Mutations at the interface of a nanobody and an HPr family protein

The target is an HPr family phosphocarrier protein from an Oscillospiraceae bacterium, possibly a single domain of it: MTIRFASVNDIKEFVSIATVQPFSIRVDDGEHCVNATSFMEMCTLDFRKPLAVDAGSAENEAQLALAAQNYIAS

The starting binder is a nanobody of 118 residues: EVQLVESGGGLVQAGGSLRLSCAASGSISSFFLQRWYRQAPGKQRELVASILDDGSTYYVDSVKGRFTISRDNAENTLYLQMNSLKPEDTAVYYCWDLEGYDLDNYYWGQGTQVTVSS

The two are predicted to dock like this:
């Protein structure tokens, strides 16, 4: 799935959502792939680009999408 | 309006050191996230280092242990200390600054040339 943020507070909320999931989540802006539970690493991304999420499996992605639906890009 | 001006670039031999400065002018309401980028000839601009308002830092693997990003809040100045320089570090270095929490409210510097000769 693809996500987008408008503010730093959106990033903080997404990191909080990712932190409570029982699986690893990585976010990729096309140049860097970072740990979604690290606020510092998430702040290294290019926020103007589509951000691709890798949760390891389709089941994990579906679970994450429910929790993070406010950040899913169309 | 914020203007970012880089300085401290130049020509240095491999193994040498340089300290880049990025001075911000104008009225800044808040400071959250600053970065150094670089662009080598014929390549895309790439992230080098980042610093958050809480002092947390990030470095790309190619510069870890050699480069240090830091900030002087009293001077409103961002620094990049570059040690053990290599020819592959040759690039135009740009500072980048996010004002406040709106991710669209960012500024670029004009760049400073760093050339590392073998």
């Amino acid at each position: 799935m693809t996500i987008r943020f408008a503010s730093v507070n959106d990033i903080k909320e997404f990191v909080s959502i990712a932190t409570v999931q029982p699986f690893s989540i990585r976010v990729d802006d096309g140049e860097h792939c970072v740990n979604a539970t690290s606020f510092m690493e998430m702040c290294t991304l290019d926020f103007r680009k589509p951000l691709a999420v890798d949760a390891g499996s389709a089941e994990n992605e579906a679970q994450l999408a429910l929790a993070a639906q406010n950040y899913i890009a169309s | 309006e914020v203007q970012l001006v880089e300085s401290g670039g130049g020509l240095v031999q491999a193994g040498g050191s340089l300290r880049l400065s990025c001075a911000a002018s104008g009225s800044i309401s808040s400071f959250f996230l600053q970065r150094w980028y670089r662009q080598a000839p014929g390549k895309q601009r790439e992230l080098v280092a980042s610093i958050l308002d809480d002092g947390s830092t990030y470095y790309v693997d190619s510069v870890k242990g050699r480069f240090t990003i830091s900030r002087d809040n009293a001077e409103n100045t961002l620094y990049l200390q570059m040690n053990s320089l290599k020819p592959e570090d040759t690039a135009v270095y740009y500072c980048w600054d996010l004002e406040g929490y709106d991710l669209d409210n960012y500024y670029w510097g004009q760049g400073t040339q760093v050339t590392v000769s073998s």

The site on the target combines helical residues, among them Val8, Asn9, Ile11, Phe39, Met40, Cys43 and Thr44, with loop residues such as Phe5, Ala6, Ser7, Leu45, Phe47 and Arg48. Numbering runs sequentially along each chain and follows no antibody scheme. All structures and outcomes described here are computed, and none comes from an experiment. Every mutation is in the binder, and each variant is built on and compared with the best design so far, initially the starting nanobody.

Leu52Ala, in CDR2, is predicted to impair binding greatly. The leucine rests against the target's Phe39, Met40 and Cys43, whereas the alanine variant cannot be placed on the target with confidence. A lone methyl group is probably too small to cover this hydrophobic patch.

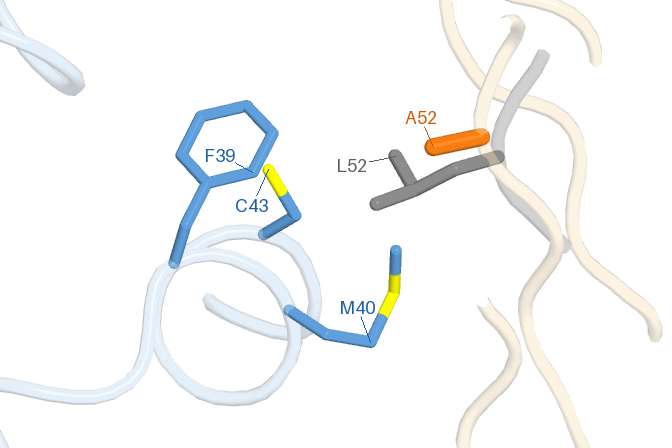
Leu52Ala beside the target's Phe39, Met40 and Cys43, with the old side chain in gray, the new one in orange and target residues in blue. Only one of the repeated predictions is pictured each time, with dashes for its possible hydrogen bonds; a bond that most other predictions lack is treated as absent in the text.

Tyr101His and Leu103Tyr, made together in CDR3, are predicted to impair binding severely. Tyr101 lies against the target's Val8 and Asn9 and forms a backbone-to-backbone hydrogen bond with Val8. Leu103 makes a similar bond with Ala6 and nestles among Phe5, Ala6, Ser7, Ile11 and Phe47. The variant has no reliable pose. Tyrosine may be too bulky for the leucine's niche, but the two effects cannot be separated.

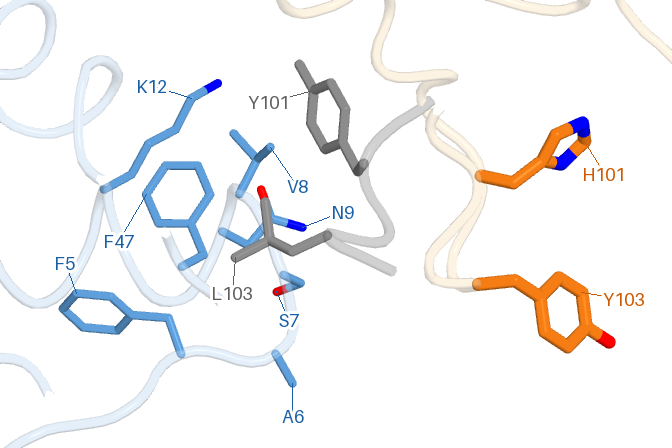
Leu103Tyr and Tyr101His laid onto the earlier design's pose, with target residues including Ala6, Val8, Asn9 and Phe47.

Asp54Ile leaves predicted binding essentially unchanged. Neither residue at this CDR2 position keeps a steady contact with the target, which may explain why a charge can be traded for a hydrophobic group with so little effect. Asp54 is retained.

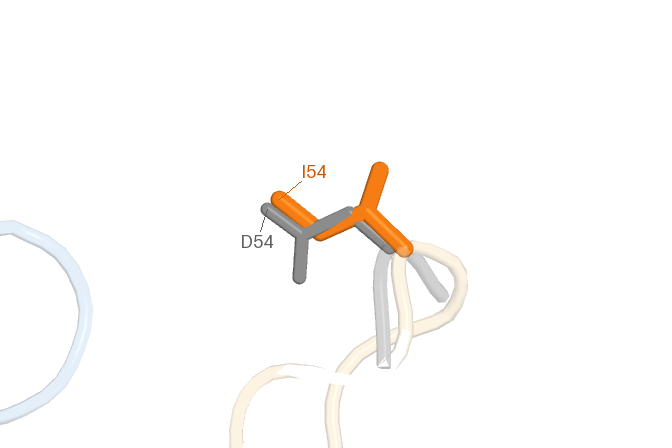
Asp54Ile, with no target residue near enough to be drawn.

Leu98Ile, in CDR3, is predicted to impair binding. The leucine only grazes the target's Val8, yet with isoleucine the placement of the binder becomes uncertain. So marginal a contact does not explain the result, although branching closer to the backbone might disturb the loop.

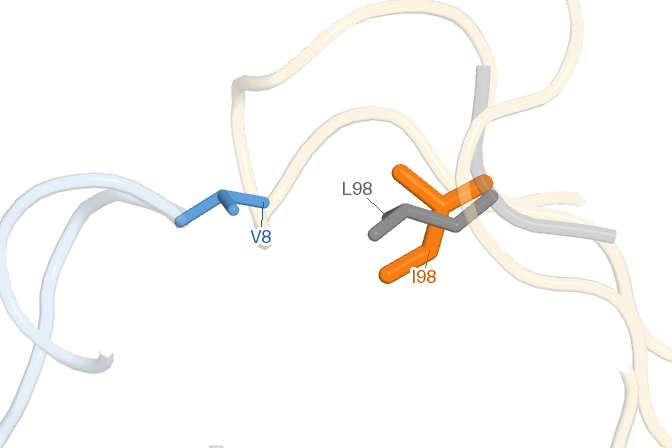
Leu98Ile and the target's Val8.

With Tyr58Glu, in CDR2, predicted binding falls sharply. The tyrosine lies against the target's Thr44, and no dependable complex emerges for the glutamate. A flexible, charged side chain is presumably a poor substitute for the broad face of a ring.

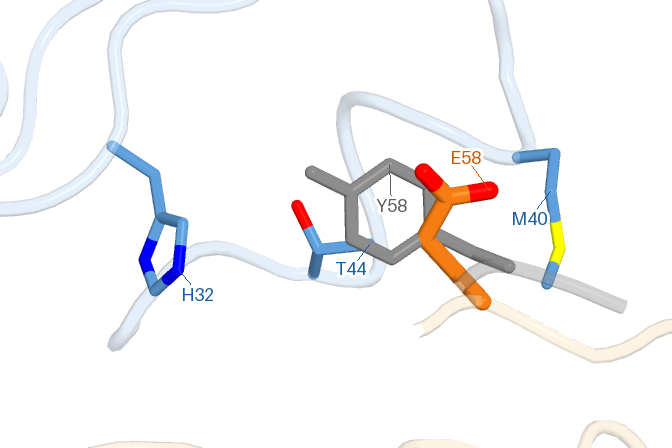
Tyr58Glu with the target's His32, Met40 and Thr44.

The pair Tyr58Asp and Tyr101Asp is predicted to impair binding. Short carboxylates replace the rings that cover the target's Thr44 and its Val8 and Asn9, and the pose is unresolved. Lost aromatic packing is a plausible cause, though neither mutation can be singled out.

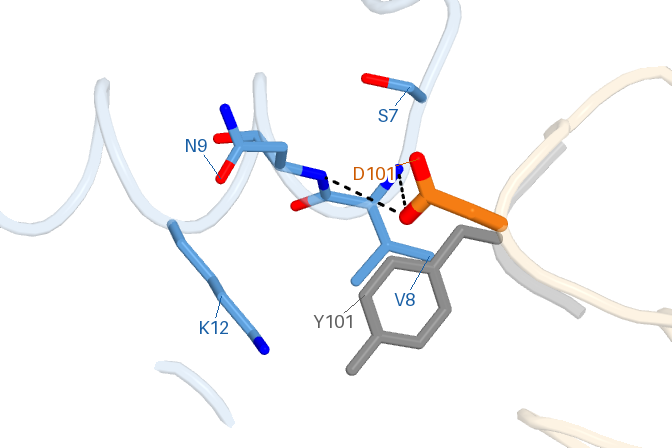
Tyr101Asp near the target's Ser7, Val8, Asn9 and Lys12.

Thr57Met makes no appreciable difference to predicted binding. Both the old and the new side chain at this CDR2 position merely brush the target's Met40, so the extra length seems to find little use. The threonine stays.

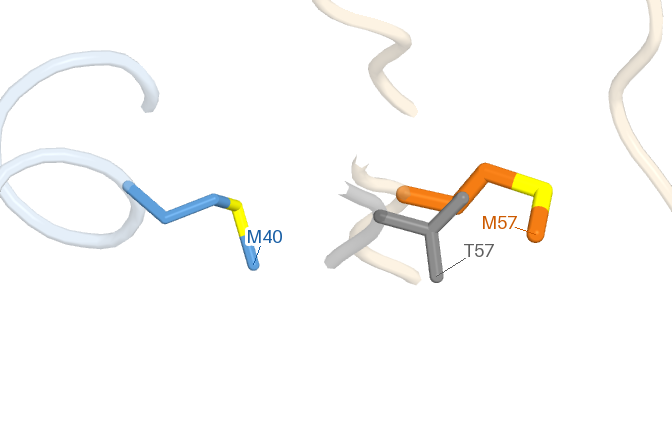
Thr57Met and the target's Met40.

Combining Ser56Asn with Tyr101Asp is predicted to impair binding. Beforehand, Ser56 in CDR2 sits against the target's Met40 and Tyr101 against Val8 and Asn9; afterwards, the binder has no trustworthy placement. Losing the ring could account for this, but the asparagine's share is unknown.

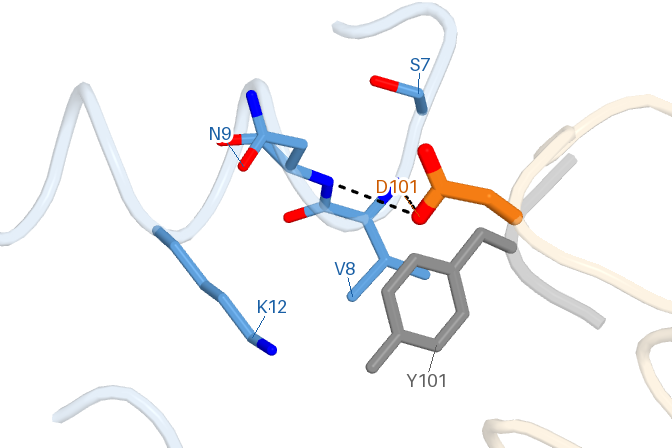
Tyr101Asp with Ser7, Val8, Asn9 and Lys12 of the target.

Tyr101Arg together with Leu103Ile is predicted to impair binding. Both backbone hydrogen bonds survive, which points to the side chains. Arg101 keeps the contact with the target's Val8, loses Asn9 and brings a positive charge close to Lys12. Ile103 still meets the target's Ala6, Ser7 and Phe47 but no longer reaches Phe5 or Ile11. Charge repulsion and a less complete hydrophobic fit may each contribute.

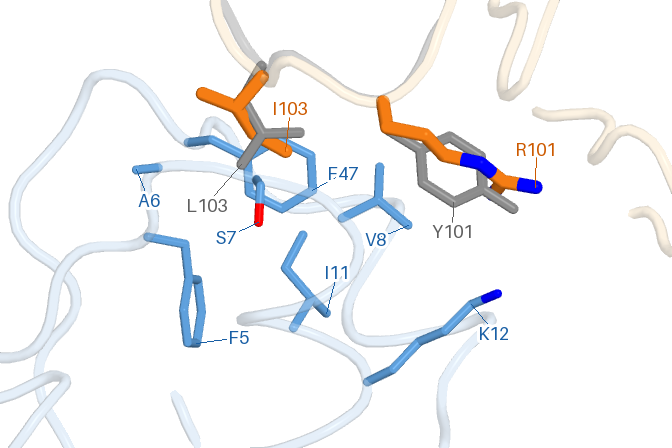
Leu103Ile and Tyr101Arg with target residues including Phe5, Val8, Ile11, Lys12 and Phe47.

Tyr106Trp, in CDR3, is predicted to impair binding. Tyrosine both lies against the target's Arg48 and hydrogen-bonds to it, while tryptophan keeps only the packing. The tyrosine hydroxyl can accept a hydrogen bond from arginine, a role that the larger indole ring apparently cannot fill.

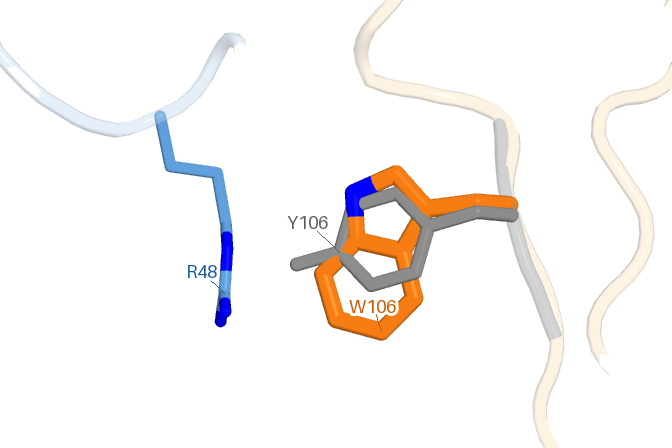
Tyr106Trp and the target's Arg48.

Leu33Asn and Ser56Asp together are predicted to improve binding greatly. In CDR1, Leu33 simply touches the target's Cys43, whereas Asn33 hydrogen-bonds to its backbone. Asp56 rests on the target's Met40, as the serine did. Elsewhere, the binder's Tyr58 gains a contact with Glu41, and its framework residue Leu47 loses one with His32. A polar group may suit the backbone at Cys43 better than leucine does, but neither mutation is tested alone. Both are carried forward in what becomes the best design so far.

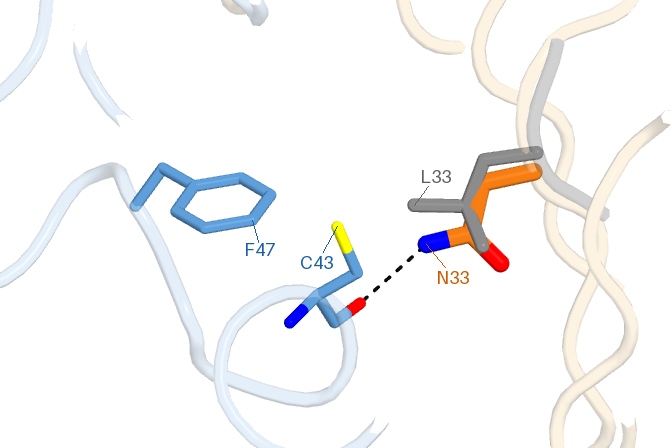
Leu33Asn with the target's Cys43 and Phe47.

Asn33Glu is predicted to improve binding further. The glutamate lies against the target's Cys43 without the asparagine's hydrogen bond, so that bond is evidently dispensable, and the contacts do not explain the gain. The best design so far now carries Glu33 and Asp56. In it, the binder's Tyr101 also hydrogen-bonds to the target's Lys12, and Leu103 also reaches Val8.

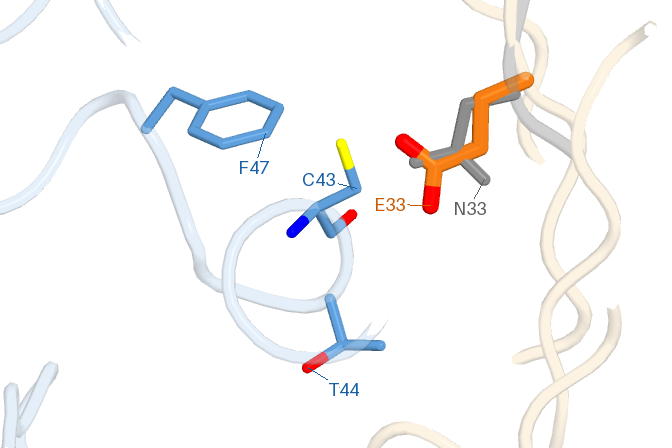
Asn33Glu with the target's Cys43, Thr44 and Phe47.

Leu103Met is predicted to impair binding. Methionine preserves the backbone bond to the target's Ala6 and most of the packing but loses Phe5, while the binder's Leu47 regains His32. Isoleucine also missed Phe5, which suggests that the forked end of leucine fits this niche particularly well.

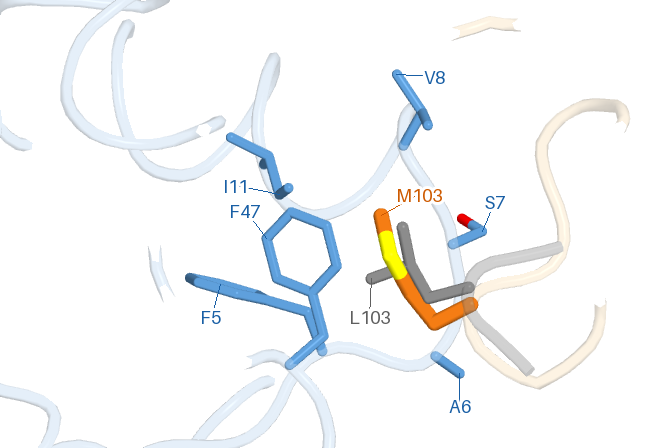
Leu103Met among the target's Phe5, Ala6, Ser7, Val8, Ile11 and Phe47.

Tyr101Asp, now made alone, is predicted to impair binding severely. It removes the ring that covers the target's Val8 and Asn9 and the hydroxyl that can bond to Lys12, and no convincing pose remains. Any attraction between aspartate and the lysine appears insufficient to compensate. The result agrees in direction with both earlier pairs containing this mutation.

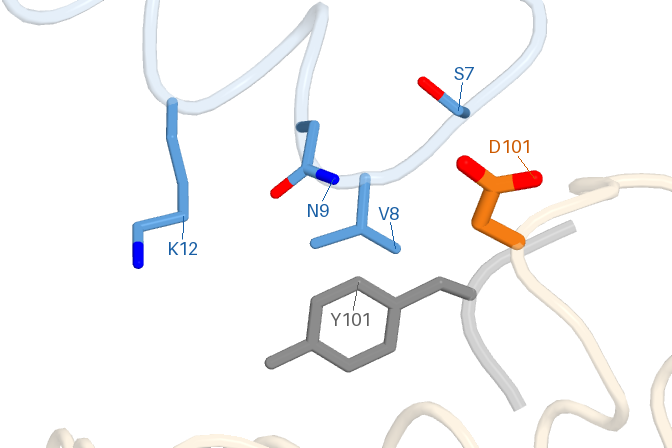
Tyr101Asp alongside the target's Ser7, Val8, Asn9 and Lys12.

For Arg35Met, in CDR1, the prediction is a large loss of binding. Arginine hydrogen-bonds to the backbone of the target's Cys43 and Leu45 and leans on Thr44; the methionine variant cannot be positioned reliably. Backbone carbonyls at the end of a helix are good partners for a guanidinium group, and methionine's inability to donate such bonds is the likely cause.

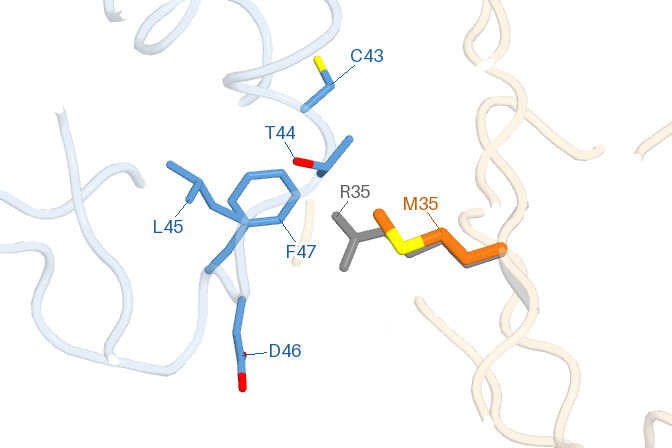
Arg35Met laid onto the earlier design's pose, with the target's Cys43, Thr44, Leu45, Asp46 and Phe47.

Leu103Phe is predicted to impair binding greatly. The ring touches the same target residues as leucine, Phe5 included, but the backbone bond to Ala6 disappears. The binder's Tyr101 also loses its contact with Asn9 and its bond to Lys12, although Leu47 regains His32. The added bulk seems to push CDR3 out of position, a reading consistent with the earlier variant bearing tyrosine here.

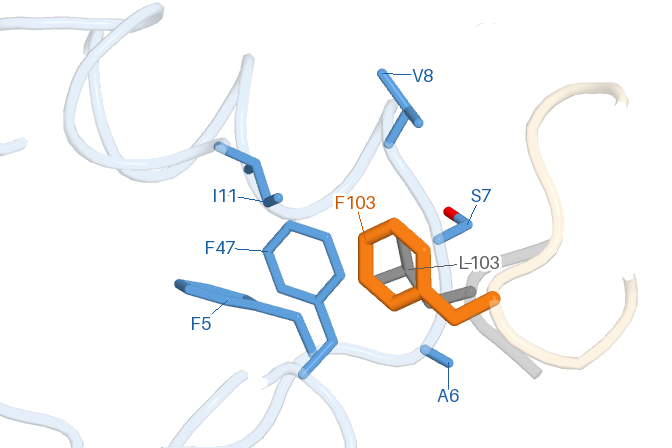
Leu103Phe among the target's Phe5, Ala6, Ser7, Val8, Ile11 and Phe47.

Leu52Val with Tyr101Phe is predicted to impair binding. Valine keeps the target's Met40 and Cys43 but falls short of Phe39. Phenylalanine retains its packing and backbone bond with the target's Val8, but loses Asn9 and, lacking a hydroxyl, the bond to Lys12. Either loss could be responsible, and neither mutation is kept.

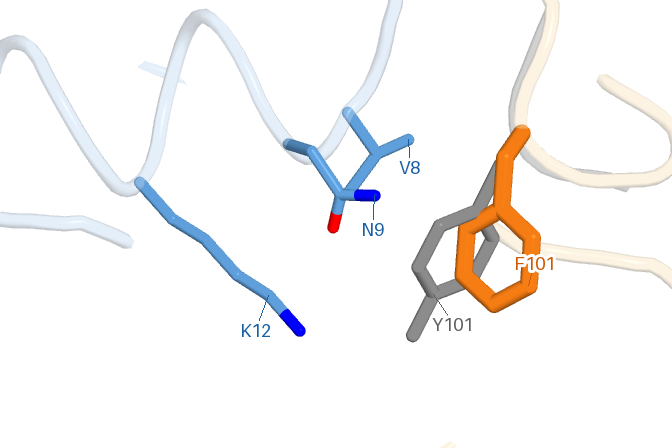
Tyr101Phe with the target's Val8, Asn9 and Lys12.

The best design overall differs from the start by Leu33Glu and Ser56Asp. It is predicted to bind far better than the starting nanobody, and its interface is modelled with confidence.

Its sequence is: EVQLVESGGGLVQAGGSLRLSCAASGSISSFFEQRWYRQAPGKQRELVASILDDGDTYYVDSVKGRFTISRDNAENTLYLQMNSLKPEDTAVYYCWDLEGYDLDNYYWGQGTQVTVSS

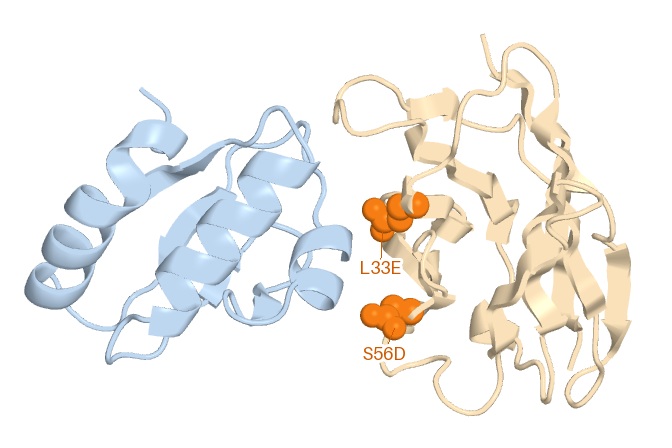
The whole final complex, with the target in pale blue, the binder in pale orange and the side chains that differ from the start as orange spheres.

Along the target's helix around Cys43, the predictions favor an arginine at binder position 35 to bond with the backbone, a leucine at 52 to span Phe39, Met40 and Cys43, and a tyrosine at 58 over Met40, Glu41 and Thr44. The binder's Phe32, never varied, bridges Val8, Phe39 and Cys43. Glutamate is preferred at 33, for reasons that remain unclear, while aspartate at 56 has support only as part of a pair.

In CDR3, the predictions favor backbone pairing with the target's Ala6 and Val8, a leucine at 103 that fills its hydrophobic niche without crowding it, and tyrosines at 101 and 106 that combine ring packing with hydrogen bonds to Lys12 and Arg48. They argue against shortening Leu52, replacing Arg35 with a nonpolar residue, exchanging Tyr58 or Tyr101 for acidic residues, and placing an aromatic ring at 103. A positive charge near the target's Lys12 is suspect, and even conservative changes at binder positions 98 and 103 carry a predicted cost, whereas the substitutions tried at 54 and 57 make little difference.